The target is a DUF1952 domain-containing protein from Chloroflexota.

Target sequence: MFERIVRGIPLWLFREYIEQIGAEGKDDGWLHGEGWRARLTQIEDFEIGSLRVGQVRLEFEGEADSVAGAMAALEPKLMRGGG

Starting binder sequence: MSVKEEAIFLRNRYESLLNEVIEKGFEEEEIAYVESVLRKGEYLIKQGEYQDAVDILRYHIEIVEKLLAQ

Folding the sequences together gives this model.
């Protein structure tokens, strides 16, 4: 299982990004891709001085190569420099 | 208005908000974060990812407006 905290991307948009890389939502609260699944959880905002910025916890589970491939496909969406 | 035109409009509005943040004397950390979002919006526009730019900029415009309303 792999976990990452991403700030500055709203939950609904993050879900669209996960779907764009090949996932479908299921009744279990996970987004399922081939050989992997991801779960997005809105968590407590990050505070930068007086700014409050939304954070989403991303969890990946699955076969190691499949998870790595999904992460590589997702990375361009995640605003590496900002978050 | 096209998605491209909307992205550029929102980028310009966000830059104006950044200037207000600077003028009101917010901390360097706050200014740096707001500026980093502007640069991401500009990058997305430059790559032709206009809908992504719109979605991100709208979200962050609301964040900065709340900051300035305090």
């Amino acid at each position: 299982m792999f976990e990452r905290i991403v700030r500055g991307i709203p939950l609904w948009l993050f879900r669209e990004y996960i779907e764009q890389i090949g996932a479908e939502g299921k009744d279990d609260g996970w987004l399922h891709g081939e050989g992997w699944r991801a779960r997005l959880t809105q968590i407590e905002d990050f505070e930068i001085g007086s700014l409050r910025v939304g954070q989403v916890r991303l969890e990946f589970e699955g076969e190691a190569d499949s998870v790595a491939g999904a992460m590589a496909a997702l990375e361009p969406k995640l605003m590496r420099g900002g978050g | 208005m096209s998605v491209k035109e909307e992205a550029i409009f929102l980028r310009n509005r966000y830059e104006s908000l950044l200037n207000e943040v600077i003028e009101k004397g917010f901390e360097e950390e706050e200014i740096a974060y707001v500026e980093s979002v502007l640069r991401k919006g500009e990058y997305l526009i430059k790559q032709g990812e206009y809908q992504d730019a719109v979605d991100i900029l709208r979200y962050h415009i609301e964040i900065v407006e709340k900051l300035l309303a305090q």

All structures and effects described here are computed predictions, and no binding has been measured.

Owing to the binder mutation His60 to Asn, the modelled complex weakens greatly, so the starting design remains the reference. In helix 3, histidine lies against target Gly8 and hydrogen-bonds to its backbone. Asparagine keeps the bond but loses the packing, and binder Tyr59 loses its hydrogen bond to the backbone of target Gly54. The ring's fit probably matters beyond its polar contact.

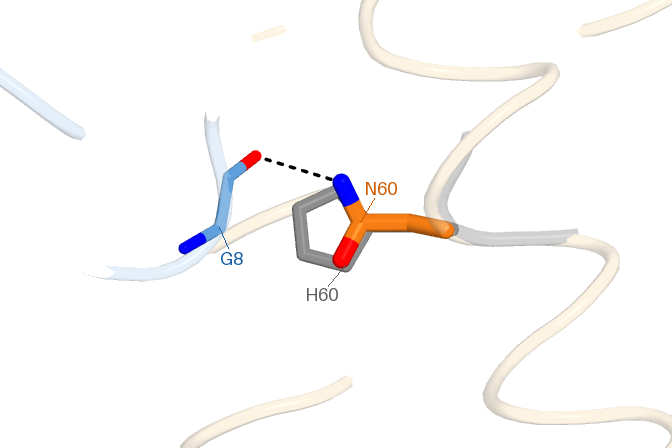
His60 to Asn beside target Gly8, with the old side chain gray, the new one orange and the target blue. Each close-up shows one of several predicted models, with close polar atoms joined by dashes; some don't hold up in repeat predictions, and the text doesn't count them.

Once Glu30 to Met is in the sequence, predicted affinity is higher, and this mutant becomes the reference. The helix 2 glutamate touches target Gly49, Ser50 and Leu51 and hydrogen-bonds to Ser50. Methionine only packs against Ser50 and Leu51, but binder Phe26 now reaches Ser50, while binder Glu27 meets Gly49 and bonds to the Ser50 backbone. The gain may come from these neighbors or from a more nonpolar partner for Leu51.

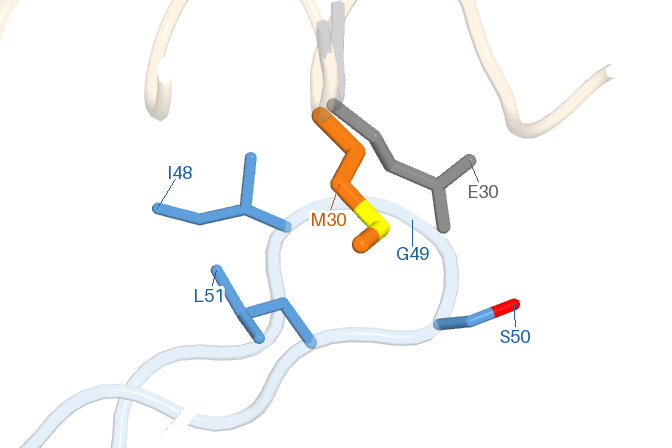
Glu30 to Met, with target Ile48, Gly49, Ser50 and Leu51.

For the Tyr43 to His mutant, computed affinity holds steady, and the reference stands. Tyrosine in helix 2 rests on the target's terminal Gly83, whereas histidine finds no lasting partner. That contact appears to contribute little.

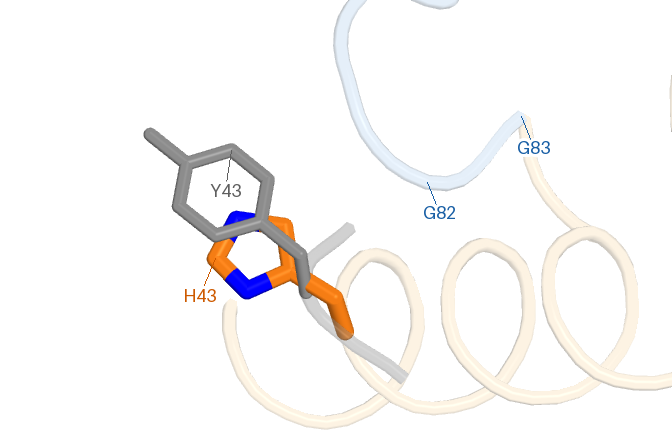
Tyr43 to His near target Gly82 and Gly83.

The outcome of Leu67 to Phe is no real change in predicted binding, so leucine stays. Either helix 3 side chain lies against target Ser50 and Leu51. Binder Tyr59 gains target Ile9 but loses its bond to Gly54, and binder Phe26 and Tyr33 lose Ser50 and Leu51, respectively. The extra bulk seems to rearrange contacts without benefit.

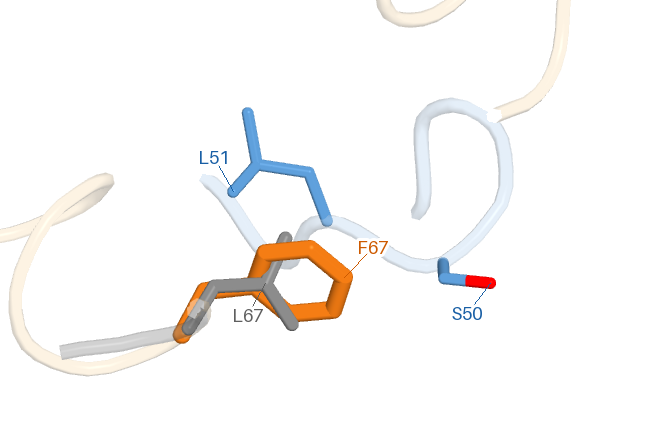
Leu67 to Phe beside target Ser50 and Leu51.

Owing to Tyr33 to Arg together with Tyr43 to Phe, the predicted complex weakens sharply, and neither is kept. In the reference, these helix 2 tyrosines meet different target sites: Tyr33 covers Ile48, Leu51 and Val53, and Tyr43 touches Gly83. The mutant cannot be placed reliably on the target, so its contacts are unknown. A charge on the hydrophobic patch is a plausible cause, though this pair alone cannot establish it.

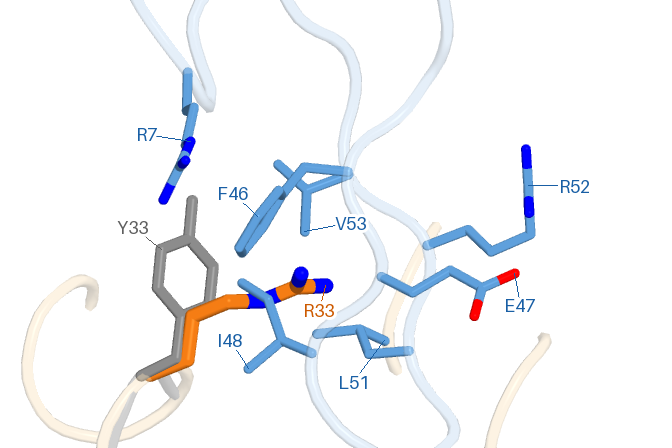
Tyr33 to Arg, overlaid on the reference pose, with target residues including Ile48, Leu51 and Val53.

With Asp55 to Lys in the sequence, affinity is expected to be about the same, and the reference is retained. Both residues pack from helix 3 against target Trp12 and Leu13. Lysine replaces a like-charge approach to target Glu16 with a salt bridge, yet this brings no clear advantage, perhaps because water screens the charges.

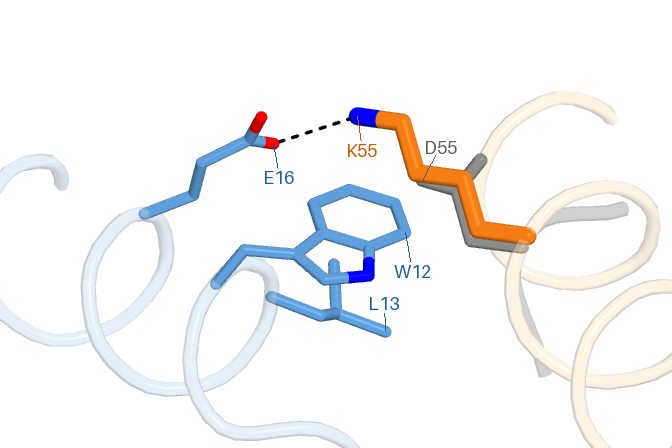
Asp55 to Lys, with target Trp12, Leu13 and Glu16.

For the Val34 to Ile mutant, modelled affinity stays level, and valine remains. The longer helix 2 side chain turns a glancing contact with target Leu51 into packing, while binder Met30 gains target Ile48 and binder Tyr59 gains target Ile9. Binder Phe26 and Glu27 lose contacts with the target's Gly49–Ser50 loop, which may cancel the benefit.

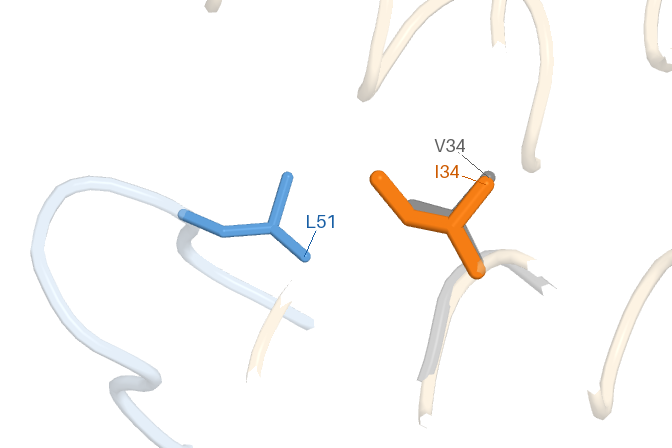
Val34 to Ile beside target Leu51.

The outcome of Tyr33 to Arg alone is a large loss of predicted binding, and the mutation is discarded. Again no dependable bound arrangement emerges, so this change is damaging even with Tyr43 in place. Target Ile48, Leu51 and Val53 offer a nonpolar surface that presumably suits an aromatic ring and cannot repay the cost of stripping water from arginine.

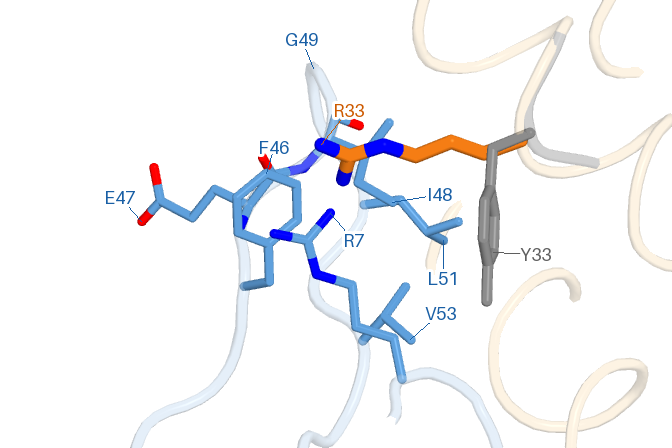
Tyr33 to Arg, superimposed on the reference pose, with target residues including Ile48, Gly49, Leu51 and Val53.

With Phe26 to Tyr, the modelled complex stays about as stable as before, and the reference is unchanged. Either ring in this binder loop rests against target Ser50, and the added hydroxyl makes no new bond to the target. Binder Tyr59 picks up target Ile9 without evident effect.

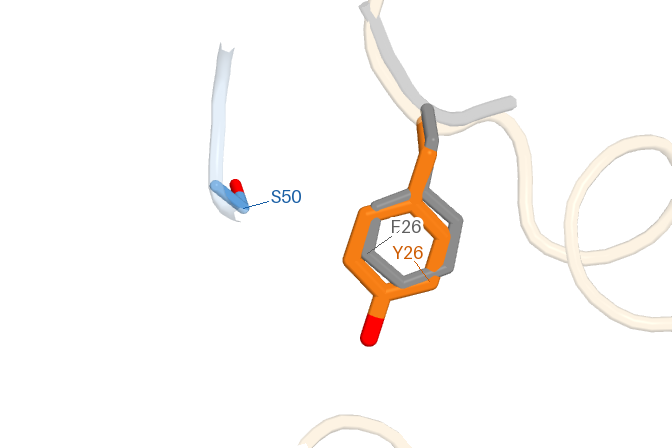
Phe26 to Tyr beside target Ser50.

Once Tyr43 to Met is in the sequence, predicted affinity is essentially unchanged, so tyrosine stays. Like histidine, methionine gives up target Gly83 and forms no persistent replacement contact, further suggesting that this position is peripheral.

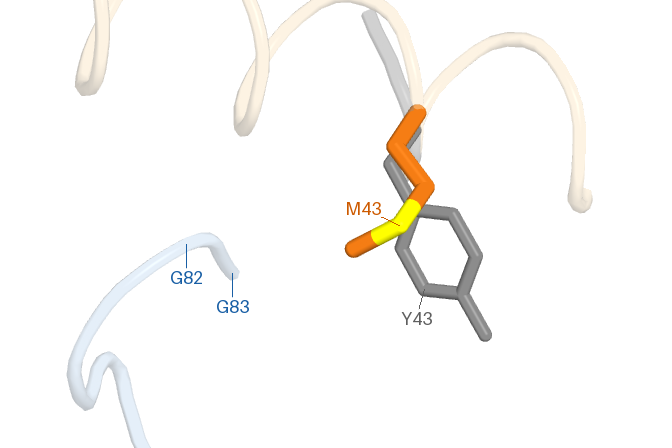
Tyr43 to Met near target Gly82 and Gly83.

For the mutant combining Gly41 to Lys and Asp55 to Tyr, computed affinity improves, and both enter the reference. Glycine in helix 2 has no stable target contact, whereas lysine hydrogen-bonds to the backbone of target Arg80 and Gly82. Tyrosine keeps the packing against target Trp12 and Leu13 and removes the negative charge near Glu16, while binder Tyr59 gains target Ile9. An amine suits the carbonyls at a helix end, and a ring suits nonpolar neighbors, but the contributions cannot be separated.

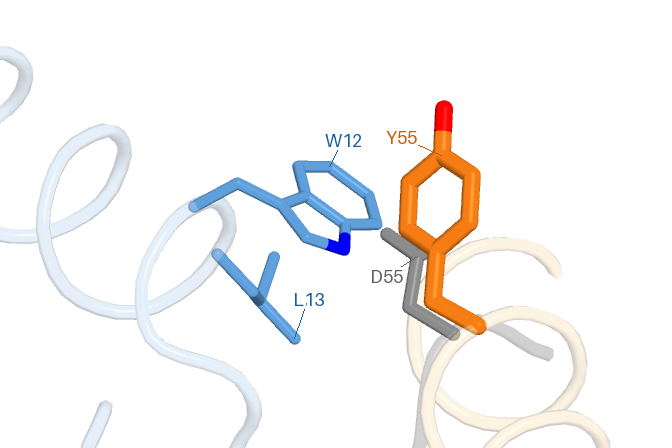
Asp55 to Tyr, with target Trp12 and Leu13.

The outcome of Leu67 to Ala is a gain in predicted binding, and this mutant becomes the reference. Alanine still touches target Ser50 and Leu51, and binder Ile63 now reaches target Val53. A small side chain may let helix 3 settle closer than either leucine or phenylalanine allows.

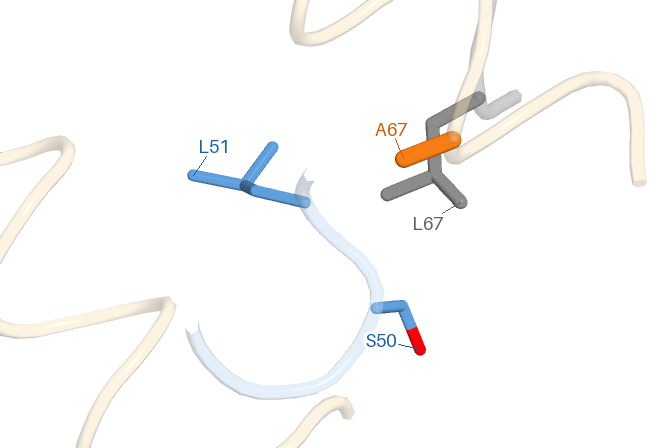
Leu67 to Ala beside target Ser50 and Leu51.

After Glu49 to Arg, the predicted complex is about as strong as before, and glutamate is retained. This binder loop residue trades packing and a salt bridge with target Arg80 for hydrogen bonds to the backbone of target Pro76 and Lys77. Binder Tyr43 also comes to lie against Arg80. The arrangements appear roughly equivalent.

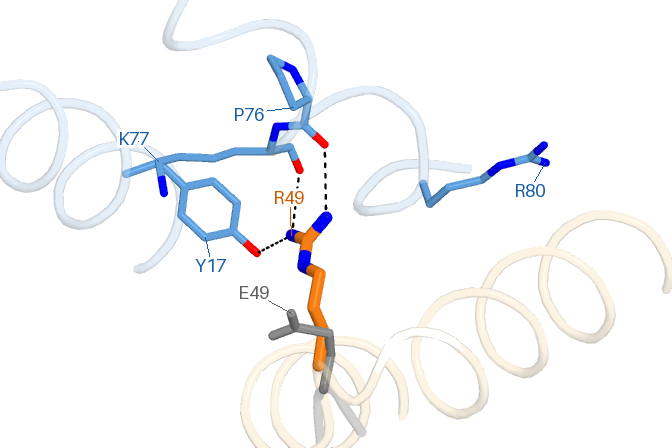
Glu49 to Arg, with target Tyr17, Pro76, Lys77 and Arg80.

Once Met30 to Glu restores the starting residue, expected affinity is about the same, and methionine stays. Glutamate hydrogen-bonds to target Ser50 and packs against Ile48, Gly49 and Leu51, and binder Tyr59 bonds to the target Gly54 backbone. Binder Phe26 and Glu27 give up contacts with the target loop. Methionine's earlier advantage thus seems to depend on the surrounding sequence.

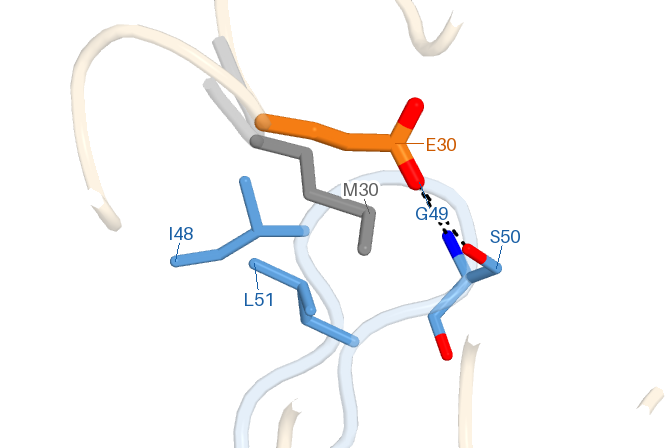
Met30 to Glu, with target Ile48, Gly49, Ser50 and Leu51.

For the Glu29 to Asp mutant, predicted affinity holds steady, and the reference stands. The shorter helix 2 side chain keeps target Ile48 but loses its packing and backbone hydrogen bond with target Gly49. Those contacts seem dispensable on their own.

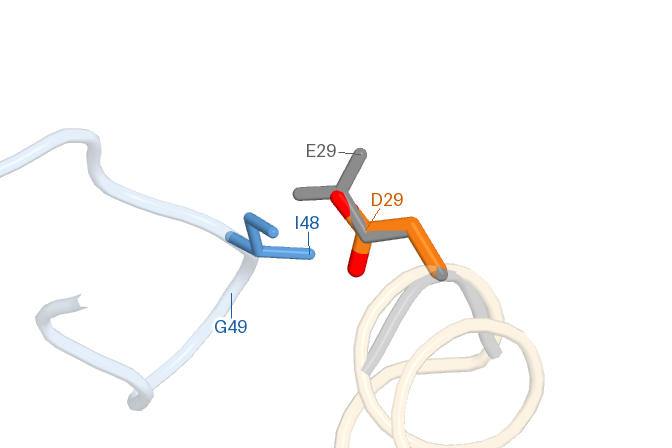
Glu29 to Asp beside target Ile48 and Gly49.

The outcome of Tyr55 to His is no appreciable change in modelled binding, so tyrosine remains. Histidine lies against target Trp12 and Leu13 as tyrosine does, suggesting that a smaller, more polar ring is sufficient here.

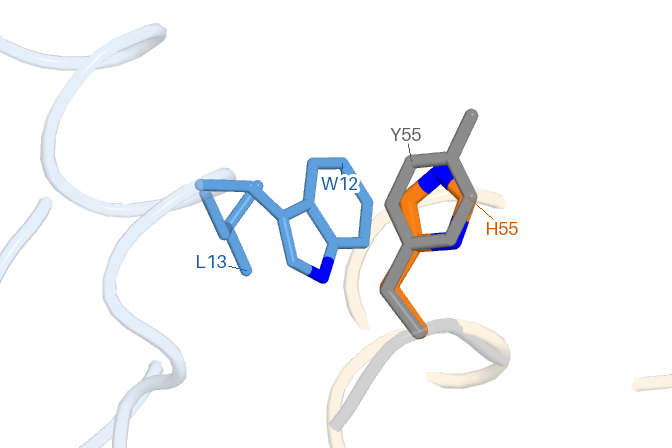
Tyr55 to His, with target Trp12 and Leu13.

Owing to Tyr55 to Val together with Ala67 to Ser, the computed complex weakens greatly, and neither is adopted. Valine still touches target Trp12 and Leu13. Serine keeps target Leu51 and exchanges packing against Ser50 for a bond to its backbone. Elsewhere, binder Asp52 loses its packing and hydrogen bond with target Tyr17, and binder Ile63 loses target Val53. Helix 3 may be seated differently, through either mutation or both.

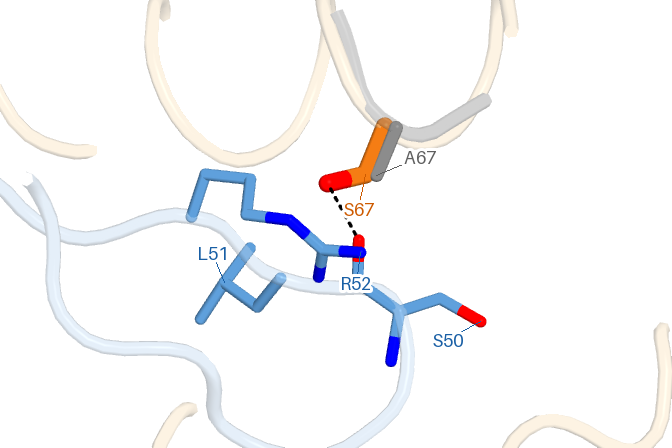
Ala67 to Ser, with target Ser50, Leu51 and Arg52.

Once Lys40 to Ser is in the sequence, predicted affinity is much the same, and lysine stays. From helix 2, lysine only brushes target Gly82 and Gly83, and serine comes just as lightly against target Met79, Arg80 and Gly82. Neither seems to contribute much.

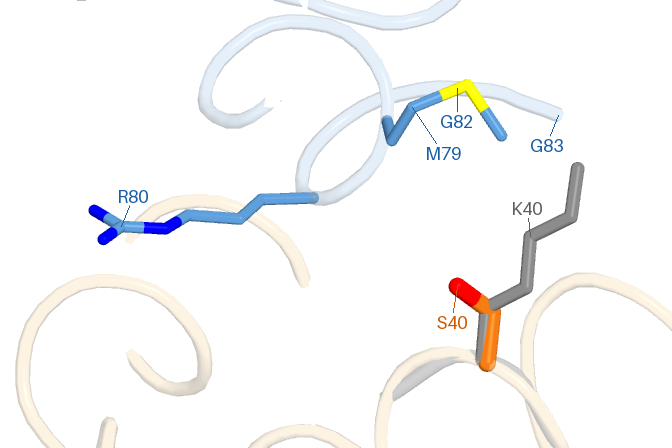
Lys40 to Ser near target Met79, Arg80, Gly82 and Gly83.

For the Glu27 to Tyr mutant, predicted affinity declines, and glutamate is kept. From its binder loop, glutamate lies against target Gly49 and Ser50 and hydrogen-bonds to the serine's backbone and side chain. Tyrosine merely grazes Gly49, and binder Glu29 loses its hold on that residue too. Binder Tyr59 regains its bond to target Gly54, apparently too little to replace the polar network.

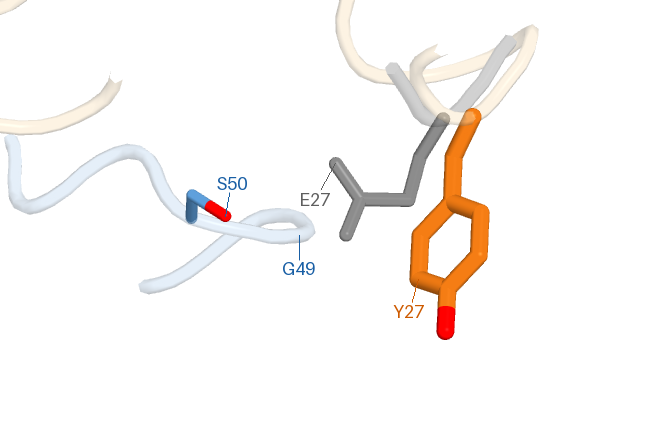
Glu27 to Tyr beside target Gly49 and Ser50.

The best design overall carries Glu30 to Met, Gly41 to Lys, Asp55 to Tyr and Leu67 to Ala. Its interface is modelled with confidence, and it is predicted to bind far better than the starting design.

Final binder sequence: MSVKEEAIFLRNRYESLLNEVIEKGFEEEMIAYVESVLRKKEYLIKQGEYQDAVYILRYHIEIVEKALAQ

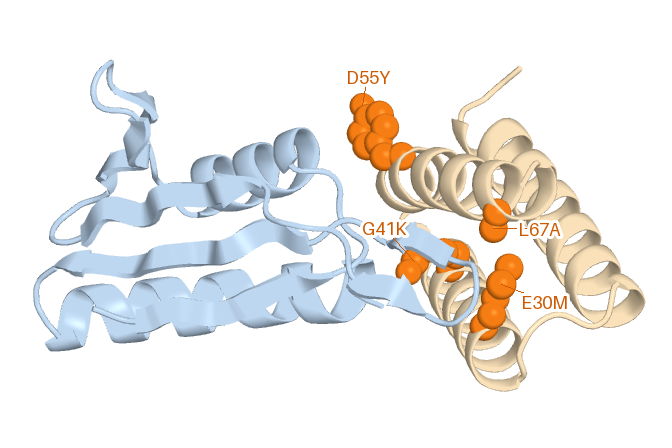
The final complex, with the target pale blue, the binder pale orange and the side chains that differ from the start as orange spheres.

The predictions favor a binder that lays an aromatic ring, Tyr33, across target Ile48, Leu51 and Val53, and whose His60 both packs and hydrogen-bonds at target Gly8. Around target Ser50, they favor a hydrogen-bonding partner such as binder Glu27 and a small nonpolar residue at binder position 67, while methionine at 30 has an advantage only in some sequences. They also favor the pairing of binder Lys41, though its backbone bonds are not among the final complex's steady contacts, with tyrosine or histidine at 55 against target Trp12 and Leu13. Binder positions 26, 29, 34, 40, 43 and 49 tolerate the single mutations tried. The changes to avoid are arginine at 33, asparagine at 60, tyrosine at 27, and valine at 55 combined with serine at 67.